User: The target is UPF0438 protein YifE from Litoribrevibacter: MDKNSFLSGRTFYDVQHFPNGFSREGVFSIRESELLSDCGHTISQLNSGSVEPQNPDQEKMLEFLQGKRDPETDLERIWSKYQTHLNKQYIAMRTMYTETGSSHQESDSSDF

The starting minibinder is: QFLLSEEQLRIIKRIFKDAKNSPYAPYINPFMFFRVVLEEEFGLKDLSNKEVLEQYERLKAFQ

Here is the predicted structure of the unmutated complex.
């Protein structure tokens, strides 16, 4: 997969969930952090459905994002690691809130 | 092959609703989030994409 197919001119950041950058947490190597920073904005837009894929590499990335195939490239494995870390962080935070007992009210609106 | 119970589907629906209302919502990939929820809440690991997708479709259809 050609990383040039995912360059957007915008650096990908997640300062709320990775306040010290991607490489500081011990999850990503310097190389992985650079790839995520260079390509992550485009992947995030494909992930949210904000843009249509613009080239064949992006089309393949979308299939991966939808769970239609396993990761096959370094970029896809890096994105999986980012998602796993983010999602586990959320679940841990959510468990802390529910243990404090303030949020058992539910509405029927549960779809993503 | 595994099959989620109706109770497990209710629990997951609640987790998804809470995540939608969190600061994490713009960053989450829903399929990968579902996989993490299966692992963290029910200990369901090492599932194939096919197995996960089949149950994810059940979740989306579940009321």
């Amino acid at each position: 997969m050609d990383k040039n197919s995912f360059l957007s001119g915008r650096t990908f950041y997640d300062v709320q969930h990775f306040p010290n950058g991607f490489s500081r947490e011990g999850v990503f190597s310097i190389r992985e952090s650079e790839l995520l920073s260079d390509c992550g904005h485009t992947i995030s837009q494909l992930n949210s459905g904000s843009v249509e894929p613009q080239n064949p590499d992006q089309e393949k990335m979308l299939e991966f994002l939808q769970g239609k195939r396993d990761p096959e490239t370094d970029l896809e494995r890096i994105w999986s690691k980012y998602q796993t870390h983010l999602n586990k962080q959320y679940i841990a935070m959510r468990t802390m809130y529910t243990e404090t007992g303030s949020s058992h009210q539910e509405s029927d609106s549960s779809d993503f | 092959q595994f099959l989620l119970s109706e109770e497990q589907l209710r629990i997951i629906k609640r987790i998804f609703k809470d995540a939608k209302n969190s600061p994490y919502a713009p960053y989450i990939n829903p399929f990968m989030f579902f996989r993490v929820v299966l692992e963290e809440e029910f200990g369901l690991k090492d599932l194939s994409n096919k197995e996960v997708l089949e149950q994810y479709e059940r979740l989306k259809a579940f009321q």

Reply: All structures and binding effects here are computed predictions, not experimental measurements.

User: How would K17->E and D18->L in the binder change the interaction?

Reply: They are predicted to weaken it, so the starting design stays. In helix 1, D18 forms a salt bridge with target R94 and a backbone hydrogen bond to target Y90. Uncharged leucine loses both, a plausible cause. Position 17 has no lasting contact either way.

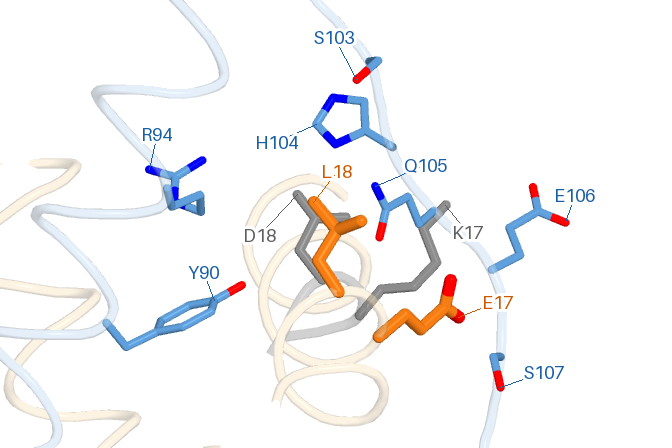
D18->L and K17->E are shown near target Y90, R94 and E106, with old side chains gray, new ones orange and target residues blue. Only one of the repeated predictions is pictured each time, with dashes for its possible hydrogen bonds; some don't hold up in repeat predictions, and the text doesn't count them.

User: How's binding affected by Y24->H, Y27->N and N29->S?

Reply: Very negatively, in the prediction. In this binder loop, Y24 lies against target H17, L86, Q89, Y90 and M93, while histidine keeps only M93. Position 27 lets go of target D14, H17 and Q83, and the shorter serine at 29 loses hydrogen bonds to target N47 and L65. Any of these losses could contribute.

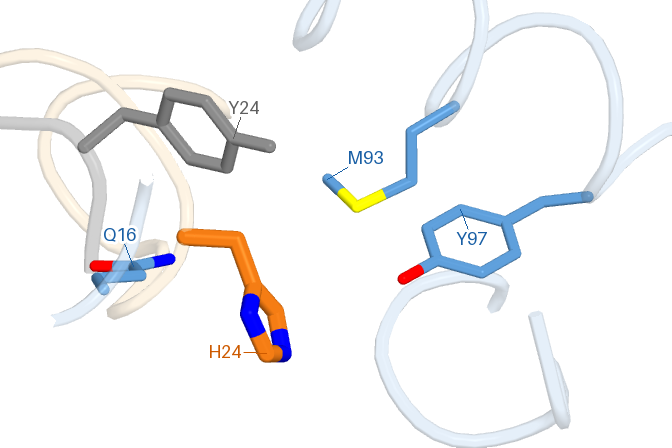
Y24->H is shown near target Q16, M93 and Y97, with the old binder overlaid on the new pose.

User: Would the N49->R, K50->R mutant bind better or worse than the best design so far?

Reply: Better, by prediction, and both edits carry forward. In helix 3, N49 hydrogen-bonds to target R69 and D70. The longer, positive arginine lies along that target loop, bonding to the G67 and K68 backbone and forming a salt bridge with D70. That may help here, though K50->R, without steady contact, could also contribute.

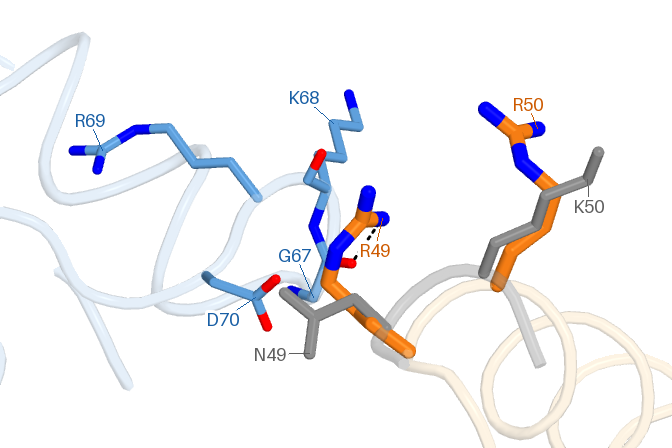
N49->R and K50->R are shown with target G67, K68, R69 and D70.

User: Predict the outcome of A19->V and V36->T on complex formation.

Reply: Complex formation is predicted to be favoured, making this the best design so far. Valine at 19 keeps alanine's contacts with target Y90. In helix 2, threonine at 36 adds a hydroxyl and a hydrogen bond to target N87, and its packing moves from target K88 to I91. Binder M32 also gains a backbone bond to N87. These bonds may explain the gain, but neither edit is isolated.

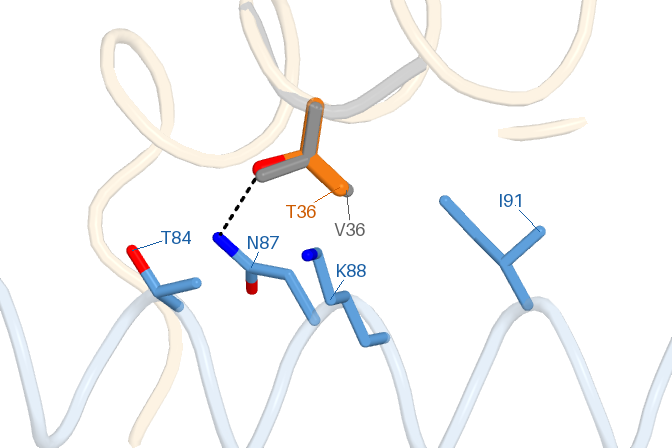
V36->T is shown with target T84, N87, K88 and I91.

User: Do I12->A, F16->M and F31->L give better affinity than the best design so far has?

Reply: No, predicted affinity is about equal, so they are not kept. Binder positions 12 and 16 make no steady contact. F31 in helix 2 rests on target Q66 and G67, which the smaller leucine only grazes, apparently at little cost.

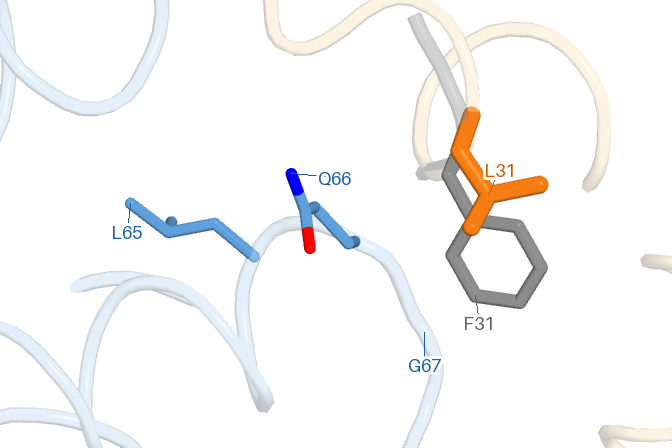
F31->L is shown with target L65, Q66 and G67.

User: If F31->L and R49->N were made, would binding suffer?

Reply: Yes, it is expected to suffer. Leucine again loosens contact with target Q66 and G67, while asparagine replaces arginine's packing and salt bridge with a hydrogen bond to target D70. Loosening both holds on this stretch together may be the problem.

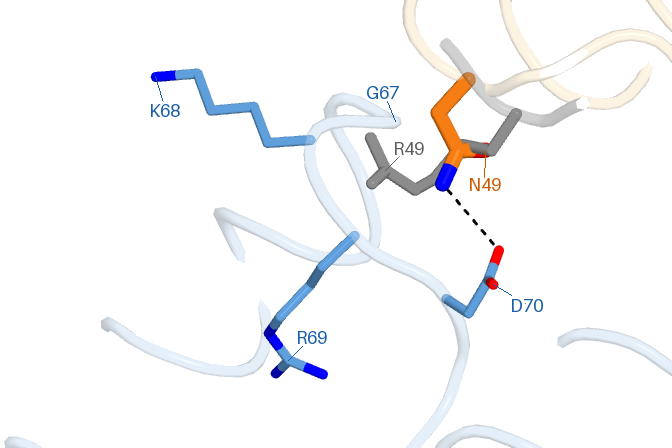
R49->N is shown with target G67, K68, R69 and D70.

User: How would N21->L and N29->Y change the interaction?

Reply: They are predicted to weaken it greatly. Binder N29 hydrogen-bonds to target N47 and the L65 backbone. Tyrosine finds packing against target S44 and W79 but loses those bonds, and binder I28 loses its own bond to N47. Bulk seems a poor substitute for the small amide. Position 21 has no steady contact.

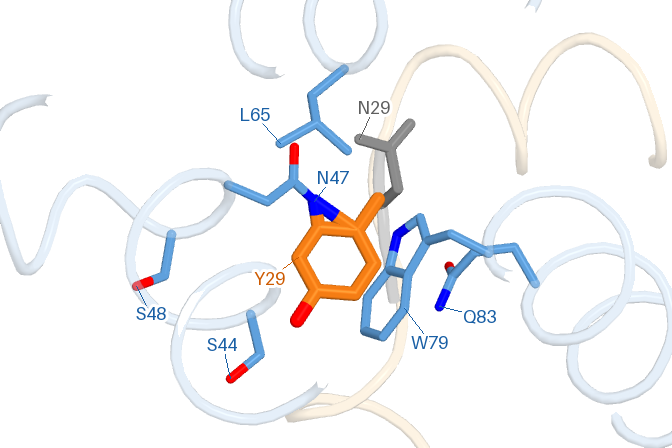
N29->Y is shown with target S44, N47, L65, W79 and Q83.

User: How's binding affected by Q1->P and Y24->E?

Reply: It isn't really, in the prediction, and neither edit is kept. Glutamate at 24 gives up target L86 and Q89 but hydrogen-bonds to Q16 and H17 and still leans on Y90, perhaps an even trade. Binder T36 loses its bond to target N87, and position 1 stays unengaged.

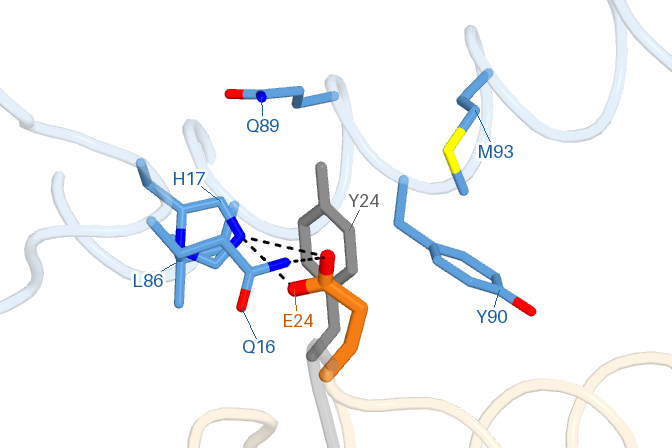
Y24->E is shown with target Q16, H17, L86, Q89 and Y90.

User: Would the I15->A, Y24->G, I28->G mutant bind better or worse than the best design so far?

Reply: Far worse, as modelled. Alanine at 15 only brushes target R94, glycine at 24 loses all of tyrosine's contacts, and position 28 loses its bond to target N47 and packing with L86. The binder also shifts position. Glycines remove side chains and add flexibility, which may unsettle the loop.

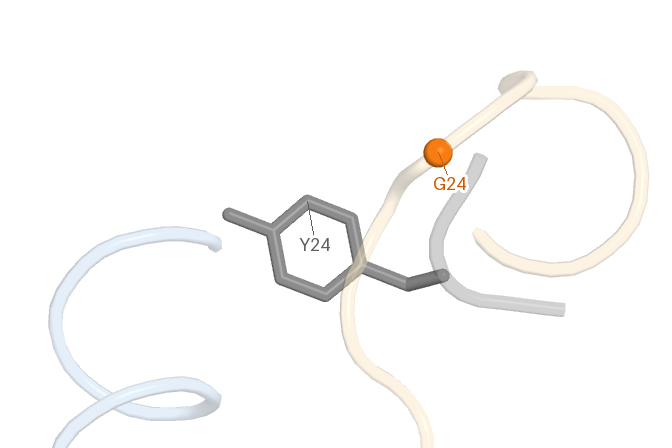
Y24->G is shown with the old binder overlaid on the new pose and no target residue near enough to draw.

User: Predict the outcome of N29->R, E41->V and L53->I on complex formation.

Reply: It is predicted to be strongly disfavoured. Arginine at 29 still bonds to target N47 but loses L65 and Q83, and nearby binder F31 and M32 lose some packing. Positions 41 and 53 hardly reach the target to begin with, so the likeliest cause is a long side chain where asparagine fits.

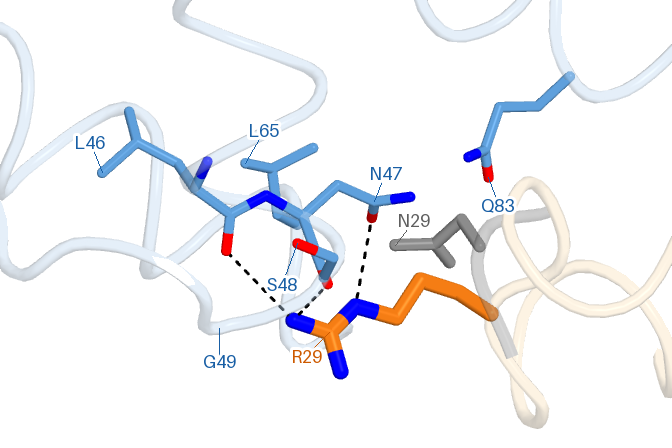
N29->R is shown with target N47, L65 and Q83.

User: Do F33->Y and R49->Y give better affinity than the best design so far has?

Reply: No, much poorer predicted affinity. Tyrosine at 49 stays against target G67 and R69 but loses the D70 salt bridge. At 33, in helix 2, tyrosine keeps phenylalanine's contacts with target N87 and Y90, though its hydroxyl may be costly to bury. The two effects can't be separated.

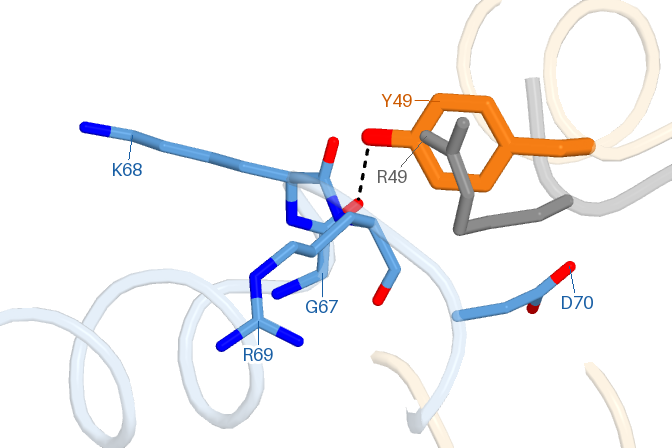
R49->Y is shown with target G67, K68, R69 and D70.

User: If N21->D, P23->L and R49->W were made, would binding suffer?

Reply: Yes, predicted binding suffers. Tryptophan at 49 extends its packing to target F64 and P71 but cannot pair with the charge of D70. Leucine at 23 settles against target Q16, and position 21 remains unengaged. Extra packing evidently doesn't guarantee a gain.

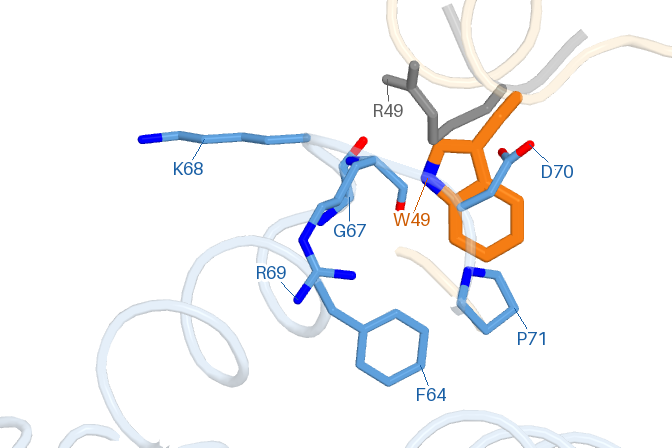
R49->W is shown with target F64, G67, R69, D70 and P71.

User: How would Y24->E and A61->Q change the interaction?

Reply: They likely wouldn't change it, by prediction, so neither is kept. Glutamate again trades target L86 and Q89 for hydrogen bonds to Q16 and H17, and binder T36 again loses its bond to target N87. Position 61, in helix 3, has no lasting contact.

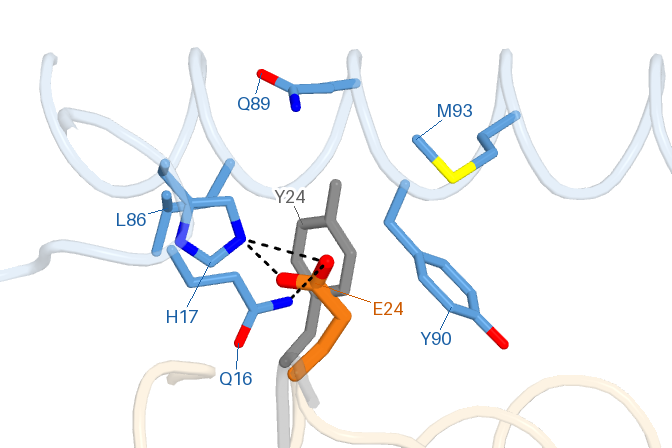
Y24->E is shown with target Q16, H17, L86, Q89 and Y90.

User: How's binding affected by Y24->E, L44->I and R49->N?

Reply: Positively, in the prediction, and this mutant becomes the best design so far. Binder E24 bonds to target Q16 and H17, now without costing binder T36 its bond. Asparagine at 49 loses the salt bridge but stays against target G67, R69 and D70, hydrogen-bonding to the last two. Binder Y27, M32 and L53 gain packing with target Q16, W79 and K68 respectively. Position 44 has no steady contact, and the contacts don't establish why this combination succeeds.

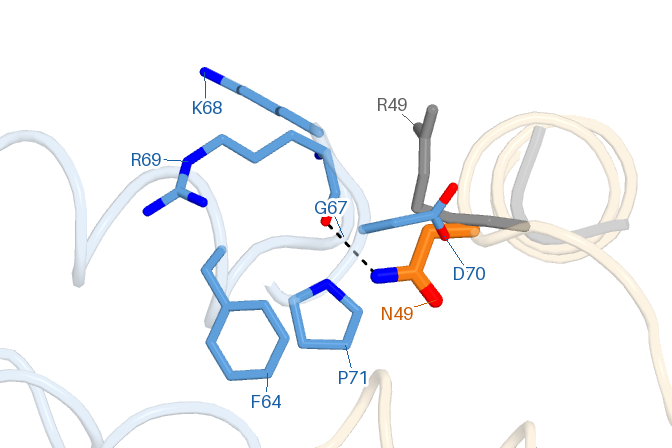
R49->N is shown with target F64, G67, R69, D70 and P71.

User: Would the F31->W, E41->D mutant bind better or worse than the best design so far?

Reply: Far worse, as computed. Tryptophan keeps the packing with target Q66 and G67 and bonds to the L65 backbone, but binder M32 loses L65. Aspartate at 41 gains a salt bridge to target R94 while binder D18 loses its own. Each new contact may displace a more useful one.

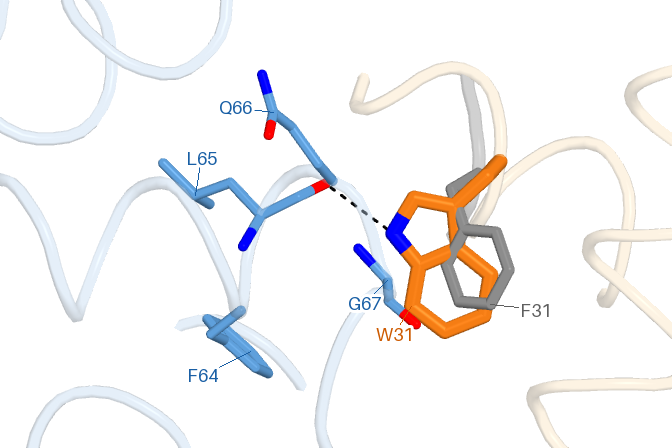
F31->W is shown with target F64, L65, Q66 and G67.

User: Predict the outcome of I15->V, V19->T and E39->D on complex formation.

Reply: It is predicted to be disfavoured. Position 15 still meets target R94, 19 still rests on and bonds to target Y90, and 39 still skims target K88, so these contacts explain little. Elsewhere, binder Y27 loses packing with target Q16 and H17, and binder E40 with K88, which may be the cost.

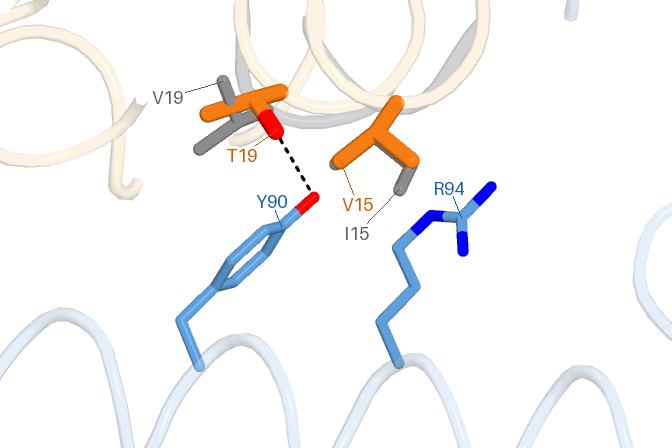
V19->T and I15->V are shown with target Y90 and R94.

User: Do F33->Y and L53->V give better affinity than the best design so far has?

Reply: No, far poorer predicted affinity. Tyrosine at 33 keeps target N87, Y90 and I91, while position 53 moves from target K68 to G67. Binder V19 loses its bond to Y90, and binder Y27 slips off target D14 and Q16. Both mutants with F33->Y fare very badly, suggesting the hydroxyl is unwelcome, though neither isolates it.

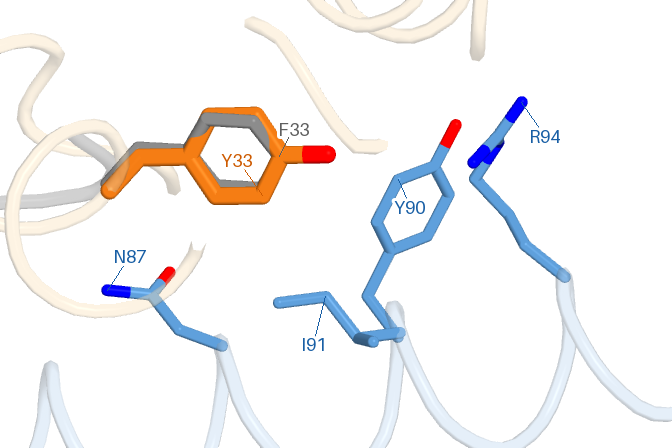
F33->Y is shown with target N87, Y90, I91 and R94.

User: Which design is best overall?

Reply: The one carrying A19->V, Y24->E, V36->T, L44->I and K50->R, predicted to bind far better than the start, with a confidently modelled interface: QFLLSEEQLRIIKRIFKDVKNSPEAPYINPFMFFRTVLEEEFGIKDLSNREVLEQYERLKAFQ

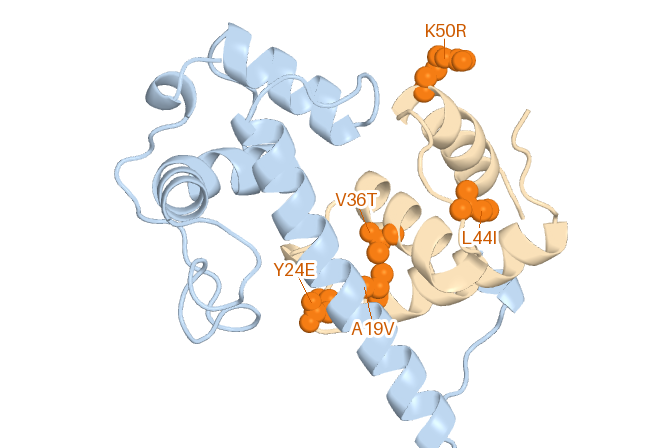
The final complex shows the target in pale blue and the binder in pale orange, with side chains that differ from the start as orange spheres.

User: What does this target want from a binder?

Reply: The predictions favour a small amide at binder position 29, linking target N47, L65 and Q83. In helix 2, they favour hydrophobic M32 against target F64, L65 and W79, phenylalanine at 33 against target Y90 and I91, and threonine at 36 bonding to target N87. Helix 1 does best with nonpolar I15 and acidic D18 at target R94, and valine at 19 against Y90. Near target Q16 and H17, the binder loop is well served by aromatic Y27 and either tyrosine or glutamate at 24. Position 49 suits arginine or asparagine beside target D70, depending on the accompanying edits.

Since the edits come in groups, the cautions are inferences. The predictions argue against replacing binder N29 or D18, putting glycines in the loop, adding a hydroxyl at 33, placing aromatics at 49, or adding contacts that displace existing ones.